A tryptophan in a loop near the target's C-terminus is the landmark of this site, which also takes in several phenylalanines and a stretch of β-strand. The target is a pectinesterase from Cannabaceae, possibly just one domain of it, and the binder is a 66-residue minibinder. All structures and binding outcomes here are computer predictions, not measurements.

Target sequence: MAASSVVIRVAQDGSGDFRTVQDAIDSVPLCNTRRTVIRLSPGIYRQPVYVPKTKNLITLAGLNPEDTVLTWNNTATRIEHHQASRVIGTGTFGCGSTIVEGEDFIAENITFENSSPEGSGQAVAIRVTADRCAFYNCRFLGWQVCPLFLGCKSFAGWIL

Starting binder: GKRYDLLLYKMTYNEDDDTLTLDLKINGVPATIIYDEDGNQIEVITDDEEIKKEAEENPFFKFPKR

Modelled complex:
Amino acid sequence: MAASSVVIRVAQDGSGDFRTVQDAIDSVPLCNTRRTVIRLSPGIYRQPVYVPKTKNLITLAGLNPEDTVLTWNNTATRIEHHQASRVIGTGTFGCGSTIVEGEDFIAENITFENSSPEGSGQAVAIRVTADRCAFYNCRFLGWQVCPLFLGCKSFAGWIL
Amino acid sequence: GKRYDLLLYKMTYNEDDDTLTLDLKINGVPATIIYDEDGNQIEVITDDEEIKKEAEENPFFKFPKR
């Protein structure tokens, strides 16, 4: 079942299906088999984002990276998430502002930021540990370069 | 640490030799980084020697071994 796709709209002003990116991700069925495009209205989304391994084929699509920003400020020593450490990990592995474990993930026209200031230690903008992920016209911002890549054959292991 | 602003235009996988090419800007400087199937950098193409050194030496631009 790969011929059709689902579109979910996120708008912070309430004009879409959800106000937050995570609520849109949470609405995707477990063991998803349909390309699900989550379209983000321009805005600065100040929350951690987690795409679990049970939710494949998610596309996050912004308008452009200049005005569509996913940002959070976790560090390896201070992690705030809705998910428990046993789910997302600890340290550098668990501190990503965005964490992607679902396969066939695509992101377009989005900035991924870790806004932790200089001197905060390890602080990752995005951790991707899933196969067959792709990024188009995406910006990655942060002070600390994380050496941890947990990749796959198709270069899904980008971490900033 | 160093501030990073990376703009990744696209990733291209070449099936003939199993290489991955990243077309990006690193802090506003155009660069191309080519990796083999094991994640080793084959080549870093850029006109900026400081950015070239950074891409070659900084672990962020290196994939872990499979």
């Amino acid at each position: 079942m790969a011929a059709s796709s689902v579109v979910i709209r996120v708008a912070q002003d309430g004009s879409g299906d959800f106000r937050t990116v995570q609520d849109a991700i949470d609405s995707v069925p477990l063991c998803n088999t349909r390309r699900t495009v989550i379209r983000l209205s321009p805005g600065i989304y100040r929350q951690p984002v987690y795409v679990p391994k049970t939710k494949n084929l998610i596309t996050l699509a912004g308008l452009n990276p200049e005005d569509t920003v996913l940002t959070w400020n976790n560090t390896a020593t201070r992690i705030e998430h809705h998910q428990a450490s046993r789910v997302i990990g600890t340290g550098t592995f668990g501190c990503g502002s965005t964490i992607v474990e679902g396969e066939d993930f695509i992101a377009e026209n989005i900035t991924f930021e870790n806004s932790s200031p200089e001197g905060s230690g390890q602080a990752v903008a995005i951790r991707v540990t899933a196969d067959r992920c792709a990024f188009y016209n995406c910006r990655f911002l942060g002070w600390q370069v994380c050496p941890l890549f947990l990749g796959c054959k198709s270069f899904a292991g980008w971490i900033l | 640490g160093k501030r990073y602003d990376l703009l990744l235009y696209k990733m291209t996988y070449n099936e003939d030799d199993d290489t991955l090419t990243l077309d990006l800007k690193i802090n506003g400087v155009p660069a191309t980084i080519i990796y083999d199937e094991d994640g080793n950098q084959i080549e870093v193409i850029t006109d900026d020697e400081e950015i070239k050194k950074e891409a070659e030496e900084n672990p962020f631009f290196k994939f872990p071994k499979r």

Mutations are always in the binder, and any residue numbered above 66 belongs to the target. At the start, the binder's first strand pairs through its backbone with the target from Asn137 to Gly142, while its C-terminal loop lies against Val145, Phe149, Leu150 and Trp158. Each design is made from, and compared with, the best one so far, which I call the reference.

The first mutation is M11F, in the binder's first strand, where Met11 rests against the target's Phe135, Phe155 and Trp158. Carrying it, the binder is predicted to interact more weakly than the reference does. No reliable pose emerges, but a rigid ring may fit among these aromatics less easily than flexible methionine.

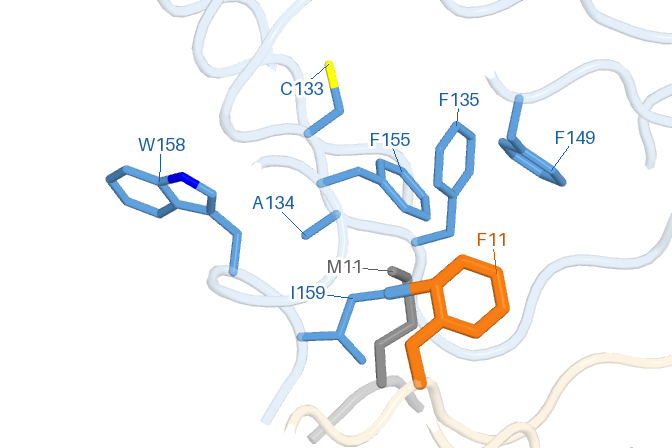
M11F near the target's Phe135, Phe155 and Trp158, with the old side chain gray, the new one orange and target residues blue. Dashes in these pictures mark polar contacts in a single prediction; the text goes by what most predictions agree on, which may be fewer bonds.

L6N and Y9K come together in the same strand. Leu6 touches Phe140 and pairs with its backbone, while Tyr9 pairs with the backbone of Asn137. Predicted binding after these mutations is stronger, and this becomes the reference. Both backbone pairings survive a shift in pose. Asn6 adds a hydrogen bond to the Phe140 backbone and reaches Val145, and Lys9 adds one to Asn137. The extra polar contacts plausibly help, though neither mutation can be credited alone.

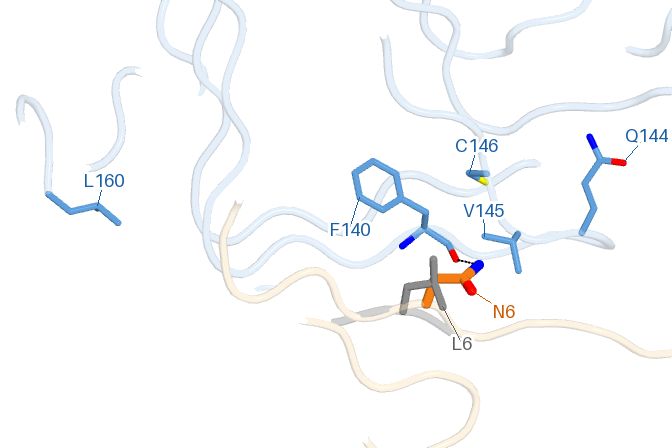
L6N beside the target's Phe140 and Val145.

P64A changes a C-terminal loop proline that has no steady target contact in this reference. It is likely a wash, so Pro64 stays. The pose moves and Ala64 forms a backbone hydrogen bond with Leu150, but Asn6 loses its side-chain contacts with Phe140, which may cancel the gain.

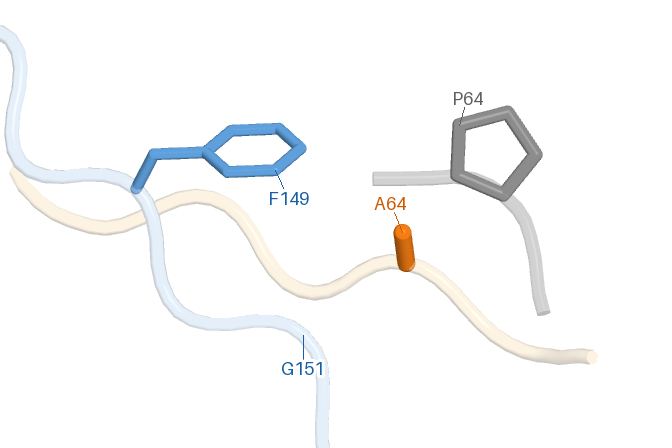
P64A near the target's Phe149 and Gly151, with the old binder laid onto the new pose.

L8F sits in the middle of the paired strand, where Leu8 bonds to the backbones of Asn137 and Cys138 and leans on Phe140. With the reference as the baseline, it sharply lowers predicted affinity. The model cannot place the binder with confidence. My inference is that a ring is awkward to accommodate where the two backbones lie so close.

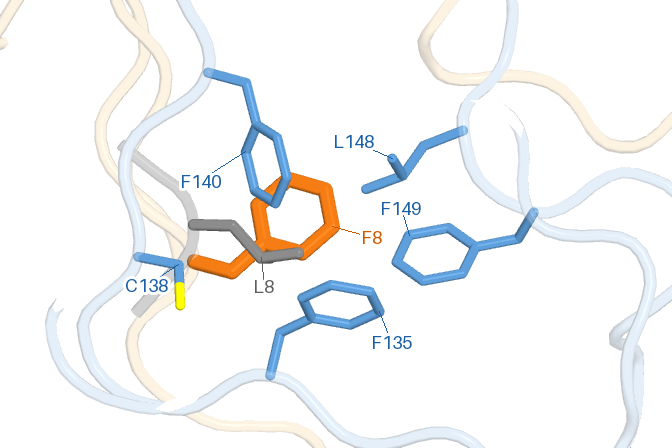
L8F among the target's Phe135, Cys138 and Phe140.

L8Q replaces the same leucine, this time along with F60W in the C-terminal loop, where Phe60 lies along the target from Pro147 to Leu150. The pair yields a binder predicted to grip far less firmly than the reference, with no trustworthy pose. A polar amide among hydrophobic groups could be responsible, as could the bulkier indole.

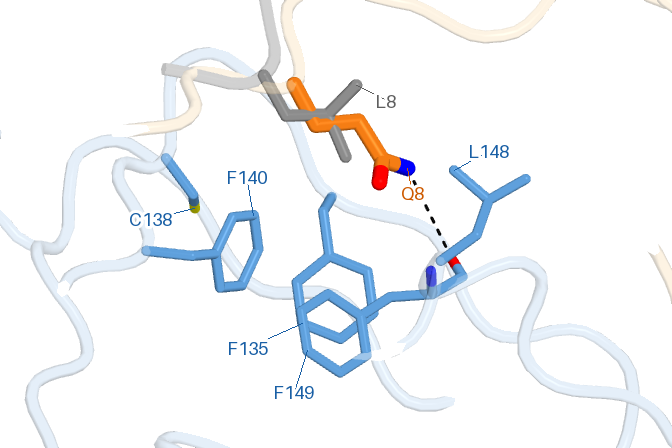
L8Q near the target's Phe135, Phe140 and Leu148.

Next are Y13R and E37D. Tyr13, in the first strand, only grazes Lys153, and the loop residue Glu37 has no lasting contact. What they produce is tighter predicted binding, and both are carried forward. Arg13 brushes Phe155, Ala156 and Trp158, and Asp37 brushes Phe155. The pose also shifts, letting Phe60 touch Phe140 and pair with the backbone of Leu148, while the extra hydrogen bonds from Asn6 and Lys9 disappear. The gain may owe more to this reseating than to either light contact.

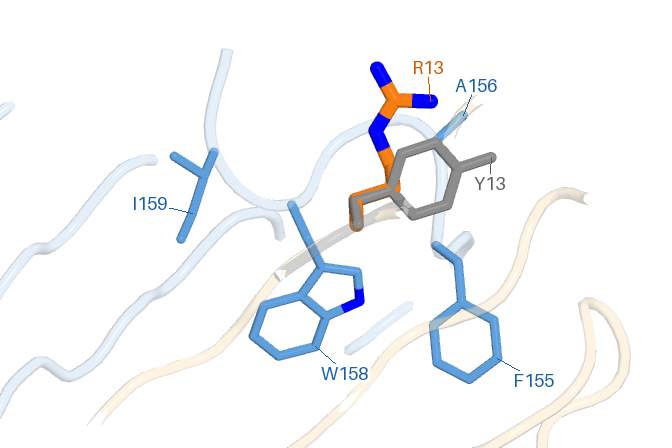
Y13R near the target's Phe155, Ala156 and Trp158, with the old binder laid onto the new pose.

N27Q lengthens a binder loop residue that makes no steady contact with the target. Carrying it, the binder forms a stronger predicted interaction, so it becomes the reference. Gln27 stays clear of the target too, and the contacts do not explain the improvement.

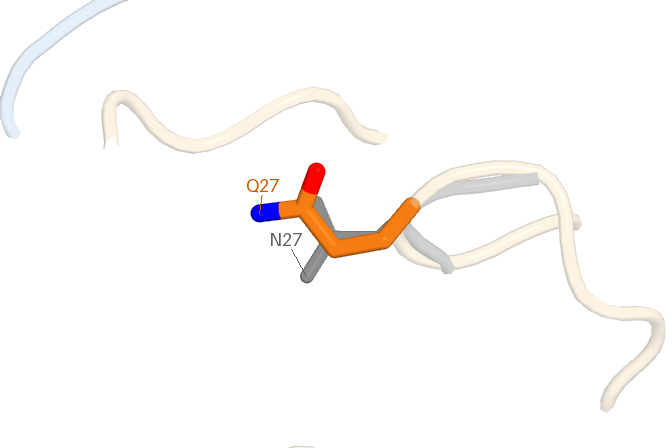
N27Q, with no target residue close enough to be drawn.

N58D and F63L both fall in the C-terminal loop. Asn58 has no regular contact, whereas Phe63 nestles against Phe149, Cys152 and Phe155. Binding after the pair is predicted to be much weaker, and no dependable pose is found. Leucine may fill that patch poorly, but the new negative charge could equally be at fault.

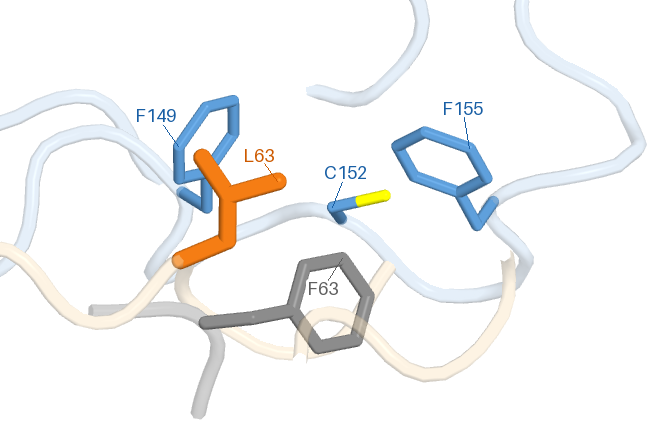
F63L near the target's Phe149, Cys152 and Phe155, with the variant laid onto the earlier pose.

F63M changes that same phenylalanine on its own. It is likely a wash, and the reference stands. Met63 keeps only the Phe149 contact and Pro64 leaves Leu150, while Tyr4 now touches Gly142 and Lys62 touches Pro147. An aromatic ring therefore seems dispensable here, at least when a long, flexible hydrophobic side chain takes over.

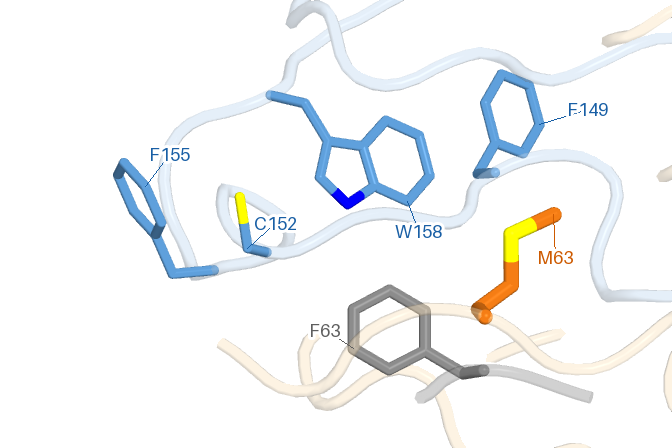
F63M beside the target's Phe149, Cys152 and Phe155.

Y4D is at the beginning of the first strand, where Tyr4 pairs with the Gly142 backbone and lies against Trp143 and Gln144. Against the reference, it raises predicted affinity and is carried forward. Asp4 keeps just the backbone bond, and at the far end of the binder Arg66 gains contact with Lys153. The tyrosine's packing is apparently expendable, and removing it may let the binder settle differently.

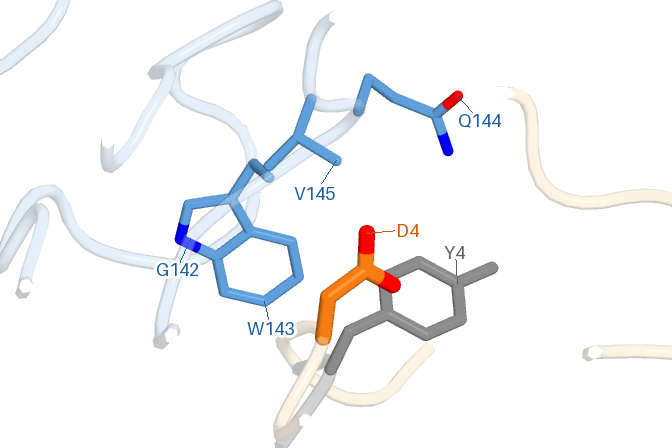
Y4D near the target's Gly142, Trp143 and Gln144.

K9Y and R13W put aromatics into the first strand. Lys9 pairs with the Asn137 backbone, and in this reference Arg13 hydrogen-bonds to the backbones of Phe155 and Ala156 while touching Ala156 and Leu160. The resulting binder is expected to grip far less firmly, and its placement is uncertain. Since the starting binder had Tyr9, I suspect the loss of the arginine's hydrogen bonds, but this design does not separate the two.

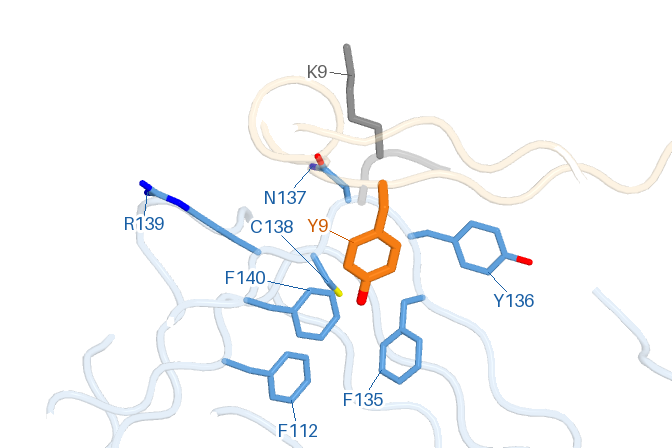
K9Y near the target's Tyr136 and Asn137, with the variant laid onto the earlier pose.

N6Q and F63Y each make a side chain a little larger. Asn6 pairs with the Phe140 backbone, and Phe63 sits against Phe149, Cys152 and Phe155. What they produce is much weaker predicted binding. Gln6 retains the pairing, but Tyr63 trades the aromatic neighbors for contact with Gly151 and a hydrogen bond to the Cys152 backbone. Met11 also loses Phe149, and Phe60 its bond to Leu148. The hydroxyl may disturb this hydrophobic cluster, although Gln6 could contribute.

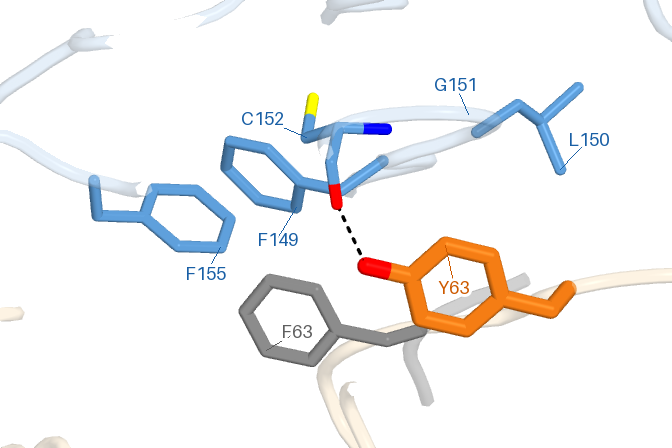
F63Y near the target's Phe149, Gly151 and Cys152, with the old binder laid onto the new pose.

K9I alters only Lys9, whose steady contact is the backbone bond to Asn137. Carrying it, the binder is predicted to interact far more weakly than the reference, and no convincing pose appears. Isoleucine normally suits strands and could make the same bond, so the contacts leave this unexplained.

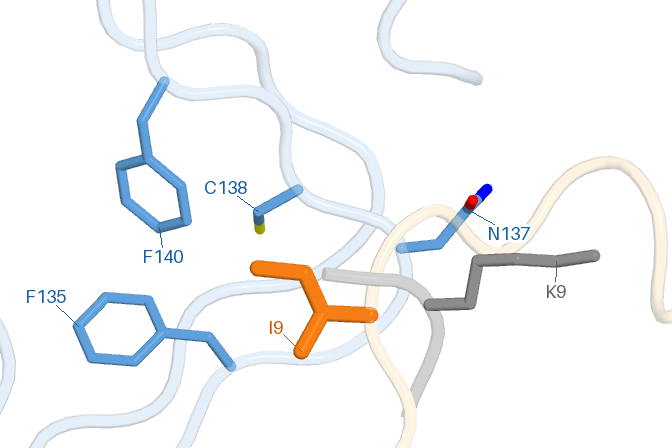
K9I near the target's Asn137 and Cys138, with the variant laid onto the earlier pose.

L8Y returns to Leu8, which in this reference holds the backbone bonds to Asn137 and Cys138. Computed binding after the mutation is far weaker, again without a credible pose. As with phenylalanine, the ring may suit the space poorly, and tyrosine also brings a hydroxyl into hydrophobic surroundings.

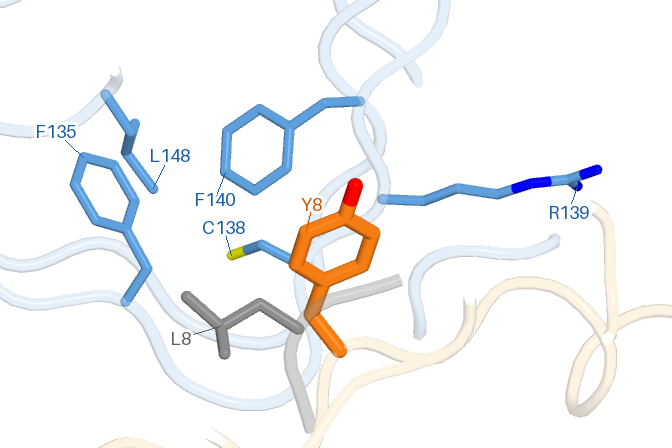
L8Y among the target's Phe135, Phe140 and Leu148, with the variant laid onto the earlier pose.

D4Y is combined with R13P. Asp4 pairs with Gly142, and Arg13 bonds to the backbones of Phe155 and Ala156. Together they are likely a major setback. Tyr4 keeps the pairing and touches Val145, but Pro13 only skims its two neighbors, and the Met11 contact with Phe149 and Phe60 bond to Leu148 go. Proline cannot donate hydrogen bonds and tends to disrupt strands, which probably compounds the reversal of a favorable mutation.

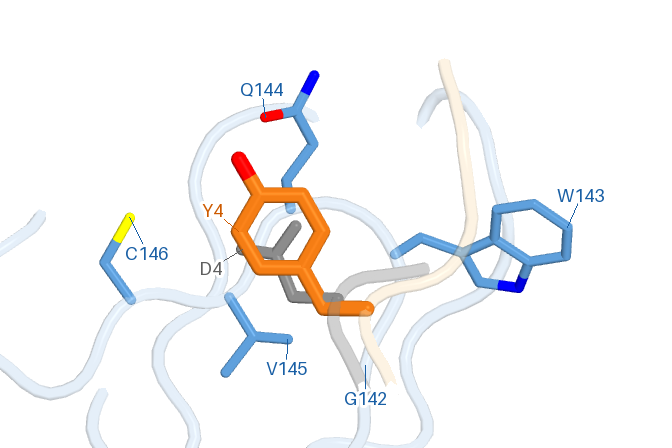
D4Y near the target's Gly142, Trp143 and Val145.

K9R and L20I are both conservative swaps. Lys9 pairs with Asn137, and Leu20, in the binder's second strand, rests on Phe155 and Trp158. Relative to the reference, they greatly lower predicted affinity. Arg9 preserves the backbone bond, whereas Ile20 loses Trp158 and hardly reaches Phe155, and Phe63 loses Cys152. That points toward poorer packing by the β-branched isoleucine, without clearing the arginine.

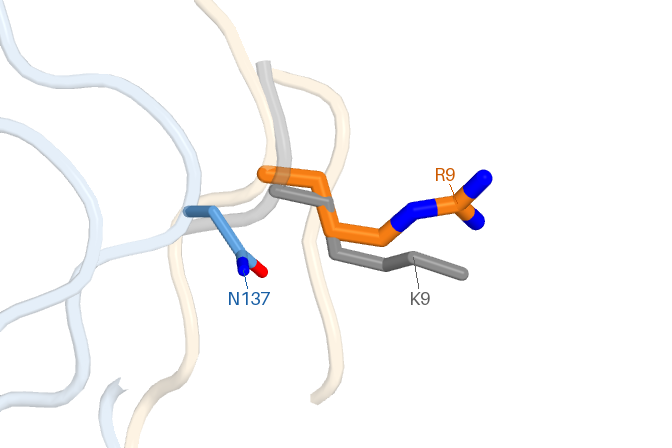
K9R beside the target's Asn137.

L8F now comes up on the current reference, replacing the leucine that pairs with Asn137 and Cys138. It yields a binder modelled to grip far less firmly. This time there is a pose: Phe8 keeps the backbone bonds and touches Phe140, while Arg66 loses Lys153. Those contacts hardly account for so large a drop, though the ring may strain the overall fit.

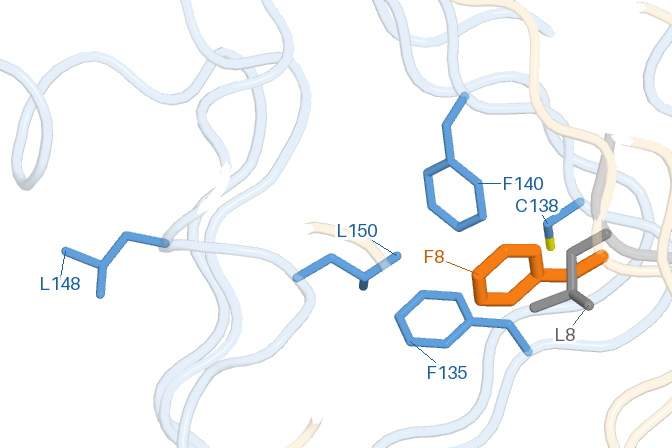
L8F among the target's Phe135, Cys138 and Phe140.

R66A trims the binder's C-terminal arginine, which lies against Lys153 and hydrogen-bonds to its backbone. What it produces is weaker predicted binding. Ala66 makes no steady contact, and although Leu8 regains Phe140, that apparently does not make up for releasing the tail.

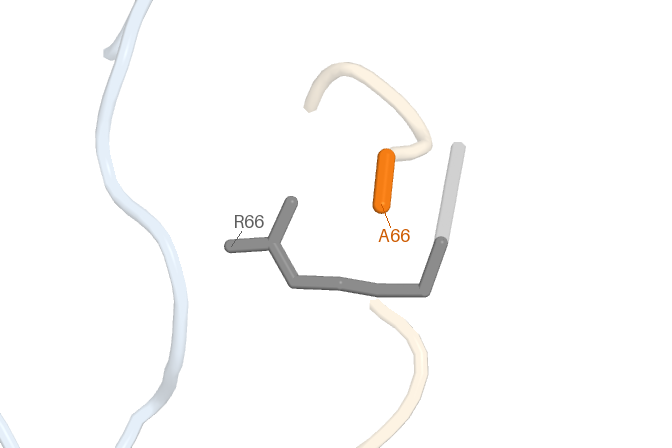
R66A, with the old binder laid onto the new pose and no target residue close enough to be drawn.

L8F is paired with F60L. Leu8 bonds to Asn137 and Cys138, and Phe60 touches Phe140 and Leu148 while pairing with the latter's backbone. Carrying both, the binder forms a far weaker predicted interaction than the reference, with no reliable pose. Shrinking residue 60 does not rescue Phe8, and since L8F is so costly alone, we learn little about Leu60.

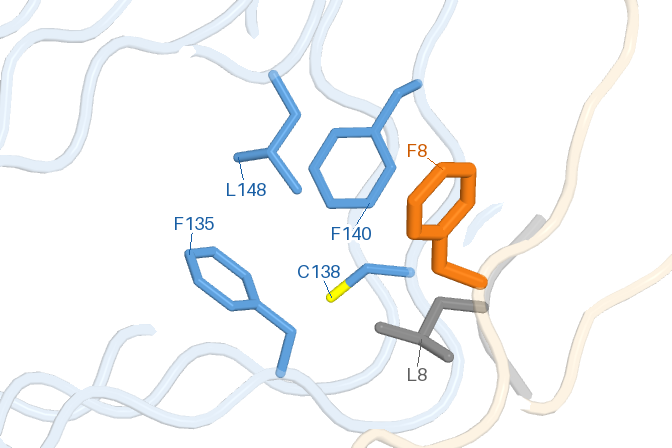
L8F near the target's Phe135, Phe140 and Leu148.

The best design overall is the one reached with Y4D, which also carries L6N, Y9K, Y13R, N27Q and E37D. It is predicted to bind far better than the start, with a confidently modelled interface.

Final binder: GKRDDNLLKKMTRNEDDDTLTLDLKIQGVPATIIYDDDGNQIEVITDDEEIKKEAEENPFFKFPKR

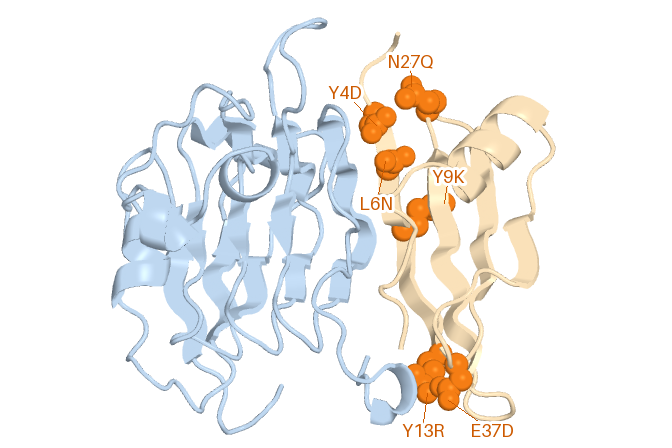
The final complex, with the target pale blue, the binder pale orange and side chains that differ from the start as orange spheres.

What the predictions favor for this target is a strand that pairs with Asn137 through Gly142, using the backbones of binder residues 4, 6, 8 and 9. Keep leucine at 8, prefer aspartate to tyrosine at 4, and keep the combination of Asn6 and Lys9. Arg3 and Asp5 add salt bridges to the target's Glu113 and Arg139, though neither was varied.

The target's hydrophobic surface, from Phe135 and Phe140 to Leu148, Phe149, Phe155 and Trp158, is best met here by Met11, Leu20, Phe60 and either phenylalanine or methionine at 63. Of these, only positions 11 and 63 were changed alone. At the rim, the favored design uses Arg13 and Arg66 to hydrogen-bond with the target backbone at Phe155, Ala156 and Lys153.

The predictions argue against aromatics at 8, phenylalanine at 11, isoleucine at 9 and shortening Arg66 to alanine. Tryptophan or proline at 13, isoleucine at 20, and leucine or tyrosine at 63 are also suspect, but each appears only alongside another mutation.